Stepwise mutation of a nanobody against an enterococcal BRCT domain

The surface that the nanobody covers is made of helices, a short stretch of strand and the loops beside them, and it mixes charged, polar and hydrophobic side chains. It belongs to a BRCT domain-containing protein from Enterococcus, of which the sequence here may be a single domain. All structures and effects on binding described below are computed, and none has been tested by experiment.

Target sequence: MNQKYLVFTGTLSTMTRKQAQALVVALGGESQTSVTKQTTHLVIGASRPTLFDESHSFKYQMVEKMKNDGQTIQCIDERAFLEGAITELQRRVRNL

Starting nanobody: QVQLVESGGGLVQPGGSLRLSCAASGFSVDVKYAAWFRQAPGKEREGVSWLTVEDGLKTYVDSVKDRFTISRHNANNTVYLQMNMLKPEDTAIYYCAAELDVPDSDGDVDTVYWGQGTQVTVSS

Predicted complex (target, then binder):
């Protein structure tokens, strides 16, 4: 996860947000609480209905506008986040 | 206990200006995001503008770009929406909203706080 700046929104089904943020750091990434110009990935968990639907959280809406303005930022789901973590762990096992 | 209170709505002629204020009270928690939403009669609520507090990143829906400005006053924790060149289609109830990244003691979801809304009417 080197060079990755991750922000979380919504609820992850497999772990708490604090655990996911700690996992990002343990794997060499940066965990952010806010979307900034440095953000590379928005991890989208499941959401309970708020006054927004799931596609309209503040973080999501800002990221969509940033993408439309030409910024390189990805929206990924929990599966893709976990697959990225698995890939990094597998790399570390190979290098033992 | 967080409460958001909007003010500054009213009746204005086309081309006029209004400044909406959103005052936050009951805070011991830093707001990460602030936003303005609006709901016109018979329409779904739509986002208008968003502000990231940390770096001041501002985002606008295209229909209000260059006419509306979101801002925040650090000293009193108040969020503003300056609305210029108002049009009849801007007529709506305007809501202030704030999003927190809630720590693990409160669960794993973003918590959104809403104001009660303030009416803006743009009419001749």

Residues are numbered sequentially along each chain, without an antibody numbering scheme. Each step mutates the parent, the best nanobody so far, and its mutations are carried forward only if the variant improves on it.

The first step makes Trp50Gln in CDR2 and Glu99Phe in CDR3. The starting nanobody has no reliable pose on the target, so neither residue has known partners. The variant is a poorer predicted binder, and its placement is also uncertain.

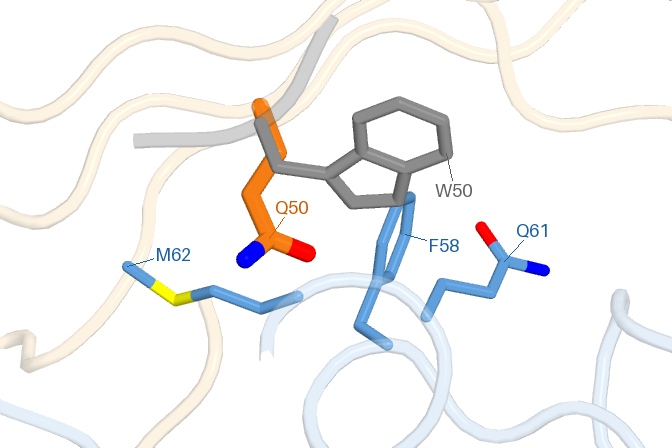
Trp50Gln near target Phe58, Gln61 and Met62, with the old side chain gray, the new one orange and target residues blue. Dashes in these pictures mark polar contacts in a single prediction; a bond that most other predictions lack is treated as absent in the text.

Step two combines Leu57Phe in CDR2 with Ala97Leu and Asp110Asn in CDR3, again without known contacts. This too gives a poorer predicted binder, with no dependable structure to explain why.

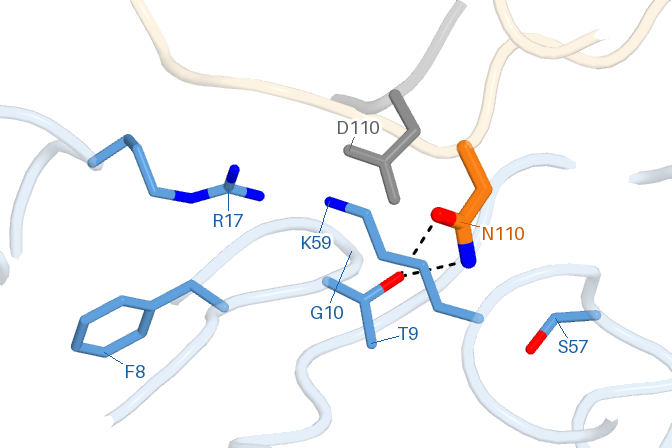
Asp110Asn near target Thr9, Arg17 and Lys59.

Step three introduces Tyr33Arg in CDR1 and Asp55Glu in CDR2 into the same unplaced parent. The result is a poorer predicted binder whose contacts remain unresolved.

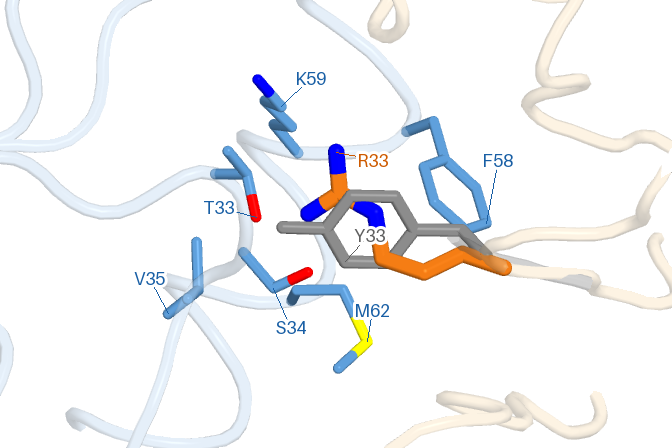
Tyr33Arg near target Val35, Phe58 and Met62.

Step four alters two neighbors in CDR3, through Asp106Gly and Gly107Asn. The variant is a better predicted binder and becomes the parent. It has a defined pose, in which the Gly106 backbone hydrogen-bonds to target Thr16 and to the backbone of Lys18. Asn107 rests against target Thr16 and hydrogen-bonds to the backbone of Arg17. Moving the flexible glycine by one position may let the loop fit this stretch, although the two mutations cannot be credited separately.

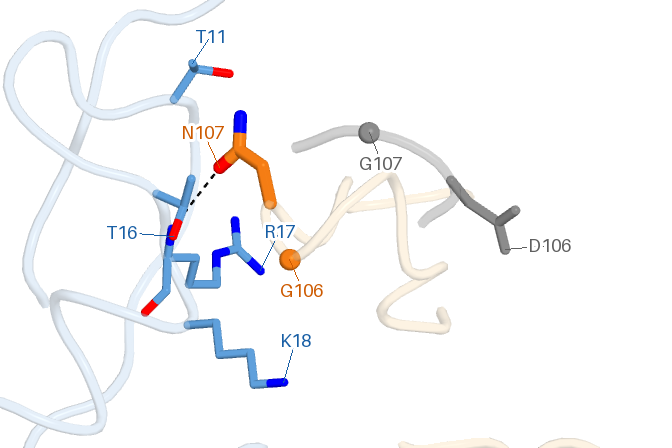
Asp106Gly and Gly107Asn near target Thr16, Arg17 and Lys18, with the old binder laid onto the new pose.

Step five pairs Ala35Pro with Gly106Trp. Ala35 touches target Phe58, and Gly106 makes the backbone bonds just described. A poorer predicted binder results, and the pose becomes uncertain again. Proline removes a backbone hydrogen-bond donor and tryptophan lacks the freedom of glycine, so either could distort the binding surface.

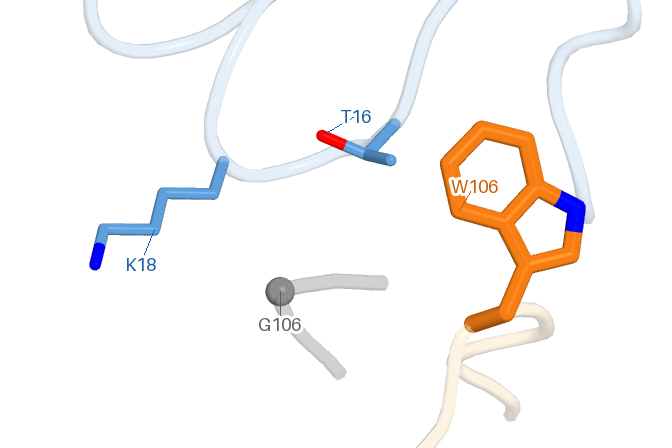
Gly106Trp near target Thr16 and Lys18, with the variant laid onto the parent's pose.

Step six makes Tyr33Ala, Leu51Tyr and Asp55Gly. Tyr33 lies against target Ser34, Phe58, Lys59 and Met62 and bonds to the Val35 backbone. Leu51 grazes target Met62, while Asp55 meets target Thr36 and the Lys37 backbone. The variant is a poorer predicted binder and cannot be placed reliably, perhaps because of lost contacts or added bulk at position 51.

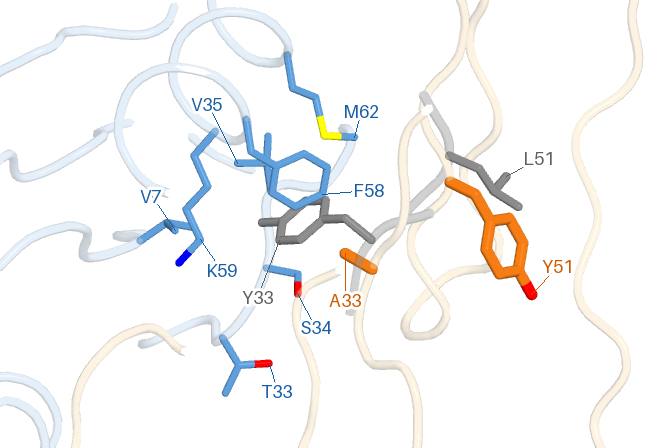
Tyr33Ala and Leu51Tyr near target Val35, Phe58 and Met62.

In step seven, Lys32Gly removes a side chain that brushes target Thr33 and Ser34, and Asp108Glu lengthens one lying against target Arg17. The pair yields a better predicted binder and is kept. Gly32 still grazes Ser34 and Glu108 still meets Arg17, while binder Glu54 gains a hydrogen bond to target Thr33. Shedding a positive charge may suit this lysine-rich surface, but the small contact changes explain little.

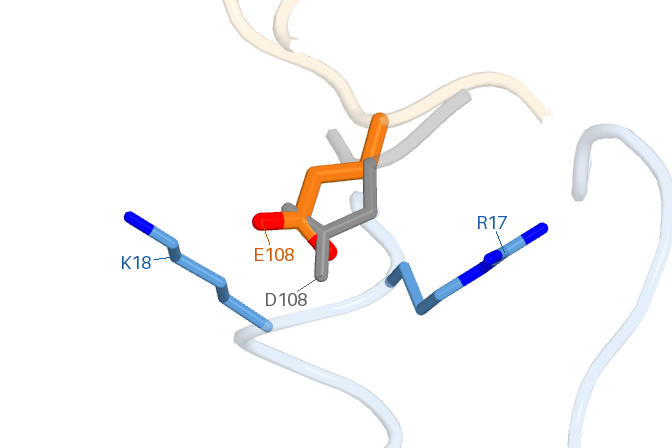
Asp108Glu near target Arg17 and Lys18.

Step eight brings Ala35Ile, Asp55Gln and Val112Tyr. Ala35 and Val112 both touch target Phe58, and Asp55 touches target Thr36. This is a poorer predicted binder. Those contacts persist, Tyr112 also reaches target Thr50 and Ser57, and binder Trp114 meets target Phe52. However, binder Trp50 leaves Phe58 and the Glu54 hydrogen bond disappears, suggesting that larger side chains disturb the fit around the target's ring.

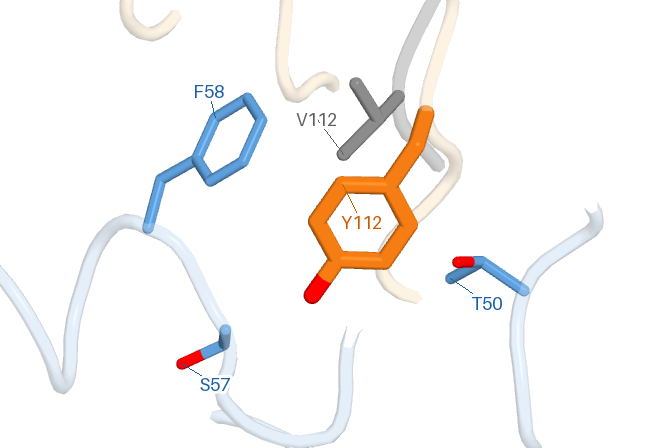
Val112Tyr near target Thr50, Ser57 and Phe58.

Step nine makes Leu57Arg and Asp110Gly. Leu57 covers target Thr36, Lys37, Met62 and Met66. Asp110 forms salt bridges with target Arg17 and Lys59 and hydrogen-bonds to Thr9 and the Gly10 backbone. The variant is a far poorer predicted binder, without a settled pose. Removing that polar network and putting a charge against two methionines are both plausible causes.

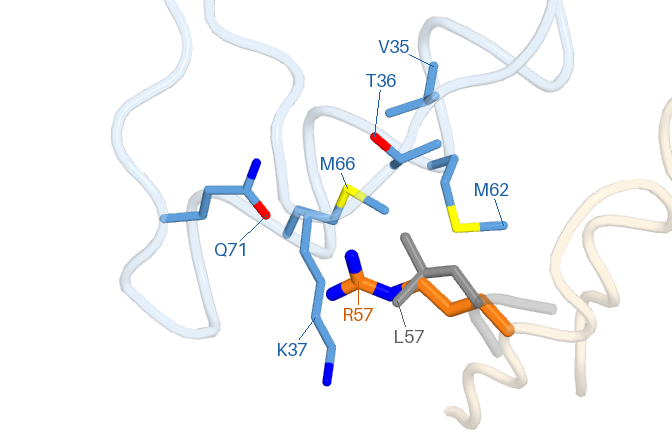
Leu57Arg near target Lys37, Met62 and Met66.

Step ten combines Tyr33Phe, Thr59Ile and Asp110Asn. On the target, Tyr33 bonds to the Val35 backbone, Thr59 touches Lys65, and Asp110 bridges Arg17 and Lys59. Together the mutations give a far poorer predicted binder. No pose is secure, though the missing charge or either missing hydroxyl could contribute.

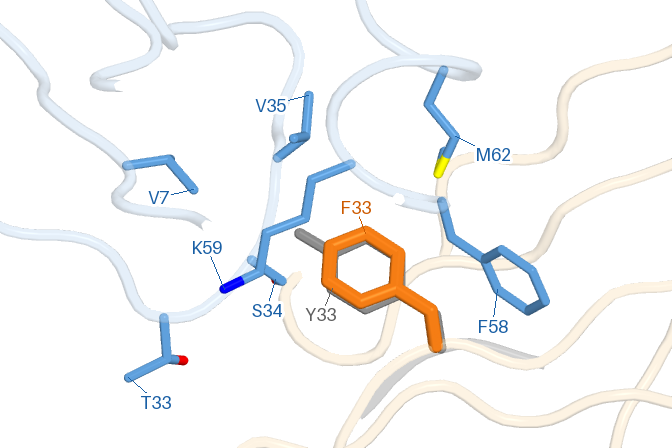
Tyr33Phe near target Val35, Phe58 and Met62.

Step eleven makes Thr59Val, Asn107Asp and Asp110Asn, at residues that meet target Lys65, the Thr16 and Arg17 segment, and the two basic side chains, respectively. The variant is a far poorer predicted binder. Val59 touches target Met62 and Lys65, but Asp107 shifts to target Arg48, which Asn110 only brushes. Binder Glu99 loses its bond to the target Lys59 backbone, and binder Asp62 nears the like charge of target Asp69. Relocating the acid appears to pull CDR3 off its site.

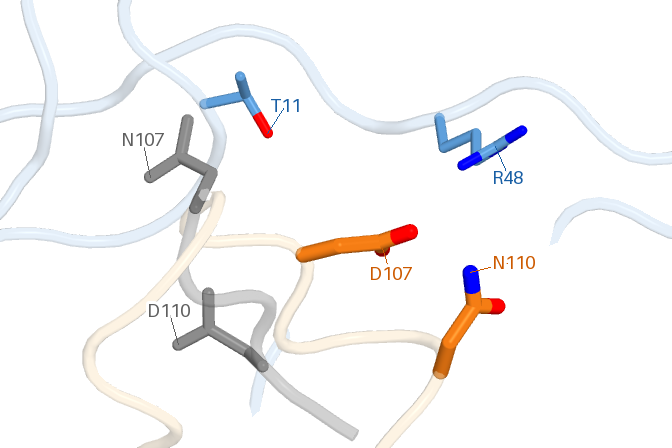
Asp110Asn and Asn107Asp near target Thr11 and Arg48, with the old binder laid onto the new pose.

Tyr33Trp, Trp50Leu and Ala98Phe make up step twelve. All three parent residues touch target Phe58, Ala98 only lightly, and Trp50 also contacts target Met62 and hydrogen-bonds to Gln61. The outcome is a far poorer predicted binder with no reliable placement. Redistributing aromatic bulk probably spoils the fit around Phe58.

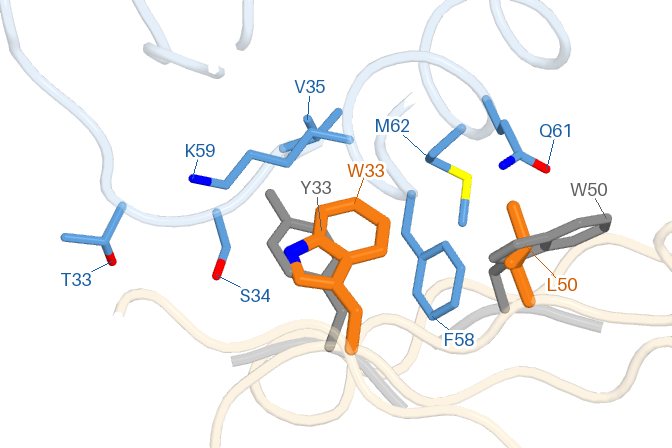
Tyr33Trp and Trp50Leu near target Phe58, Gln61 and Met62.

Step thirteen makes Ala35Gln, beside target Phe58, and Asn107Ile, at the residue bonded to the target Arg17 backbone. This variant is also a far poorer predicted binder, and its pose is unresolved. Glutamine may crowd the ring, and an isoleucine side chain cannot form hydrogen bonds.

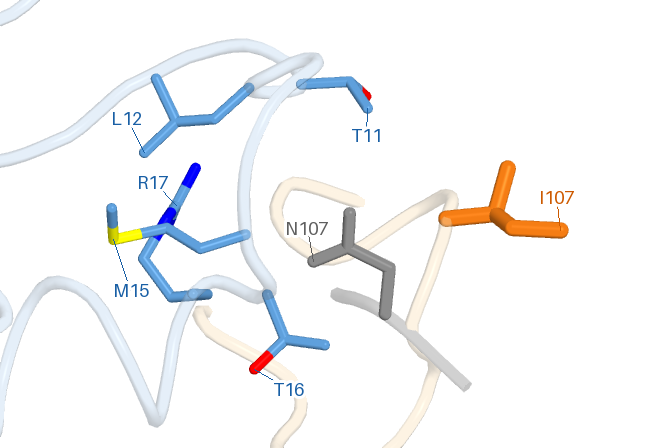
Asn107Ile near target Thr11, Thr16 and Arg17.

Step fourteen pairs Thr59Tyr, next to target Lys65, with Asn107Asp, next to target Thr16 and Arg17. They produce a far poorer predicted binder that lacks a clear pose. Aspartate lacks the hydrogen-bond donor of asparagine, which may matter here, although the bulky tyrosine could also be responsible.

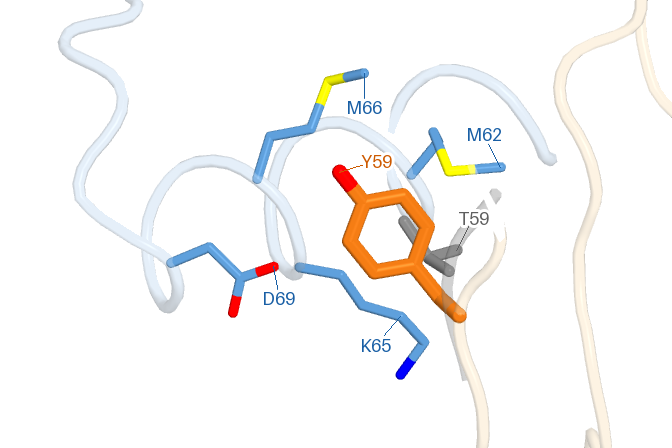
Thr59Tyr near target Met62, Lys65 and Met66.

Step fifteen introduces Thr52Ile and Glu99Ala. Thr52 sits against target Val35 and Met62, while Glu99 touches target Ser57 and hydrogen-bonds to the backbone of Phe58 and Lys59. The variant is a far poorer predicted binder and cannot be positioned with confidence. Glu99 probably caps exposed amides at the start of a target helix, a role alanine cannot fill.

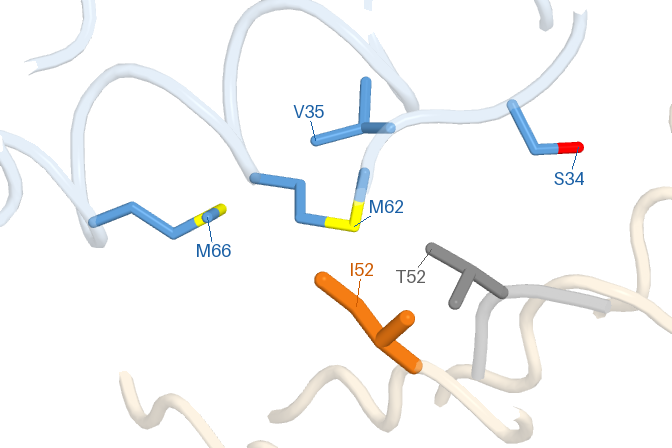
Thr52Ile near target Val35, Met62 and Met66.

Step sixteen makes Tyr33Asn and Ala97Tyr, both at contacts with target Phe58, and Asp110Met, at the double salt bridge. A far poorer predicted binder follows, with uncertain geometry. Crowding at position 97 and loss of the acid are reasonable explanations.

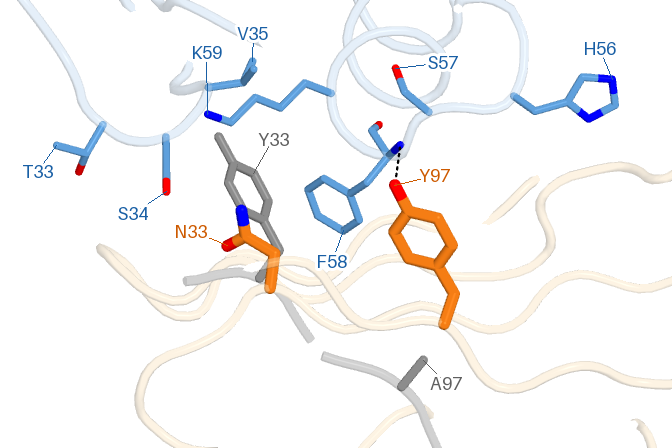
Tyr33Asn and Ala97Tyr near target Val35, Ser57 and Phe58.

In step seventeen, Trp50Val replaces the ring lying across target Phe58, Gln61 and Met62, and Asp110Asn neutralizes the partner of target Arg17 and Lys59. The result is a far poorer predicted binder with no trustworthy pose, likely because hydrophobic packing and charge pairing are reduced together.

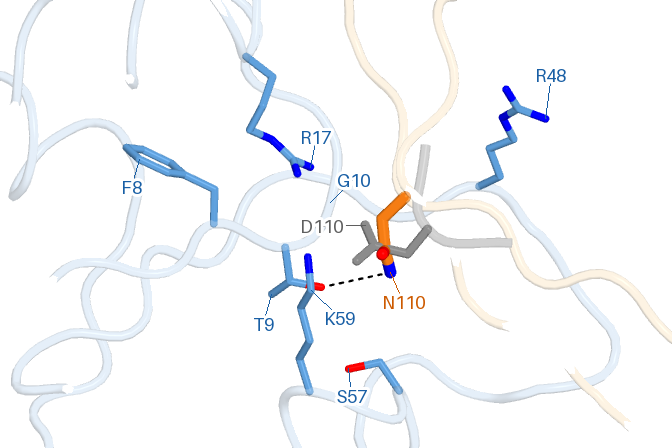
Asp110Asn near target Thr9, Arg17, Arg48 and Lys59.

Step eighteen combines Ser28Thr, Tyr33Ser and Thr111Lys. Ser28 and Thr111 have no consistent target contact, whereas Tyr33 touches target Ser34, Val35, Phe58, Lys59 and Met62. The variant is a far better predicted binder and becomes the parent. Ser33 only skims Phe58 and Met62, and Thr28 and Lys111 find no steady partner. New hydrogen bonds join the binder's Gly32 backbone to target Ser34, Thr52 to the target Val35 backbone, and Asp55 to the target Lys37 backbone. Meanwhile, Thr52 leaves target Met62 and Glu54 releases target Thr33. Serine may let CDR1 and CDR2 settle against this target loop. Small size is no guarantee, however, since alanine here fares poorly alongside other mutations, and Thr28 or Lys111 may act indirectly.

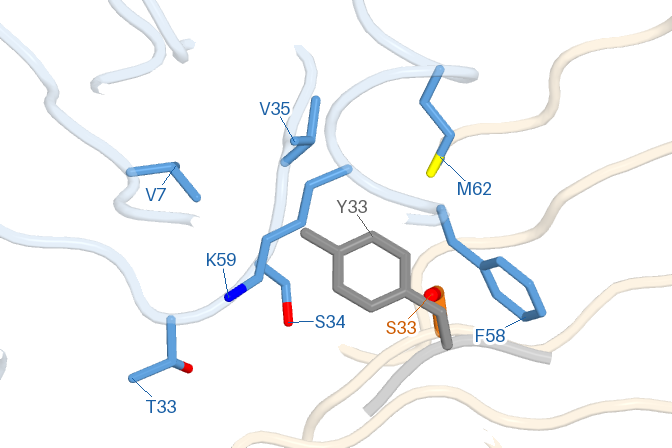
Tyr33Ser near target Ser34, Val35, Phe58 and Met62.

Step nineteen makes Thr59Ile, at the contact with target Lys65, and Asp110Asn, at the salt bridges to target Arg17 and Lys59. The variant is a far poorer predicted binder. Asn110 hydrogen-bonds to target Thr9, Arg17 and the Gly10 backbone, but both bridges vanish. Ile59 adds packing against target Met62 and Met66, and binder Asp62 pairs with target Lys65 while approaching Asp69. Binder Lys65 loses its salt bridge to that Asp69, and Gly32 its bond to target Ser34. Extra packing and neutral hydrogen bonds seem unable to replace the charge at position 110.

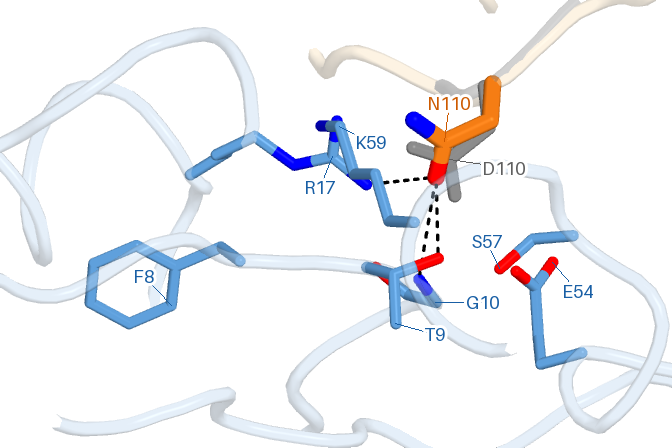
Asp110Asn near target Thr9, Gly10, Arg17 and Lys59.

The best design overall comes from step eighteen and is a far better predicted binder than the starting nanobody, with a confidently modeled interface. It carries Ser28Thr, Lys32Gly, Tyr33Ser, Asp106Gly, Gly107Asn, Asp108Glu and Thr111Lys.

Final nanobody: QVQLVESGGGLVQPGGSLRLSCAASGFTVDVGSAAWFRQAPGKEREGVSWLTVEDGLKTYVDSVKDRFTISRHNANNTVYLQMNMLKPEDTAIYYCAAELDVPDSGNEVDKVYWGQGTQVTVSS

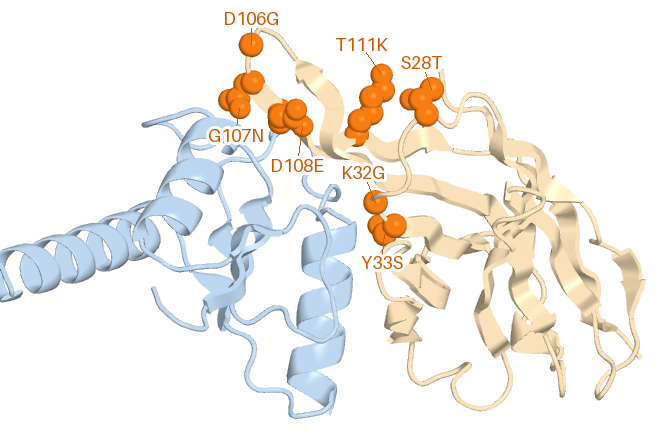
The final complex, with the target pale blue, the binder pale orange and side chains that differ from the start as orange spheres.

The predictions favor an acidic CDR3 facing the target's basic residues. Binder Asp101 and Asp110 each pair with target Arg17 and Lys59, Glu108 pairs with target Lys18, and Glu99 holds the target backbone at Phe58 and Lys59. Beside them, a flexible Gly106 and the amide of Asn107 suit the target segment around Thr16.

They also favor a close hydrophobic fit around target Phe58, supplied by the binder's small Ala35, Ala97 and Val112 and aromatic Phe37 and Trp50, with Leu57 covering target Met62 and Met66. Along the target loop from Ser34 to Lys37, the preferred arrangement has small binder residues at 32 and 33, with Thr52 and Asp55 hydrogen-bonding to the target backbone.

The changes to avoid are removing the acid at binder position 99 or 110, shrinking Trp50, replacing Asn107 and enlarging the small residues around target Phe58. Because every step alters several residues, these preferences rest on patterns that recur across the predictions, and no single position is tested alone.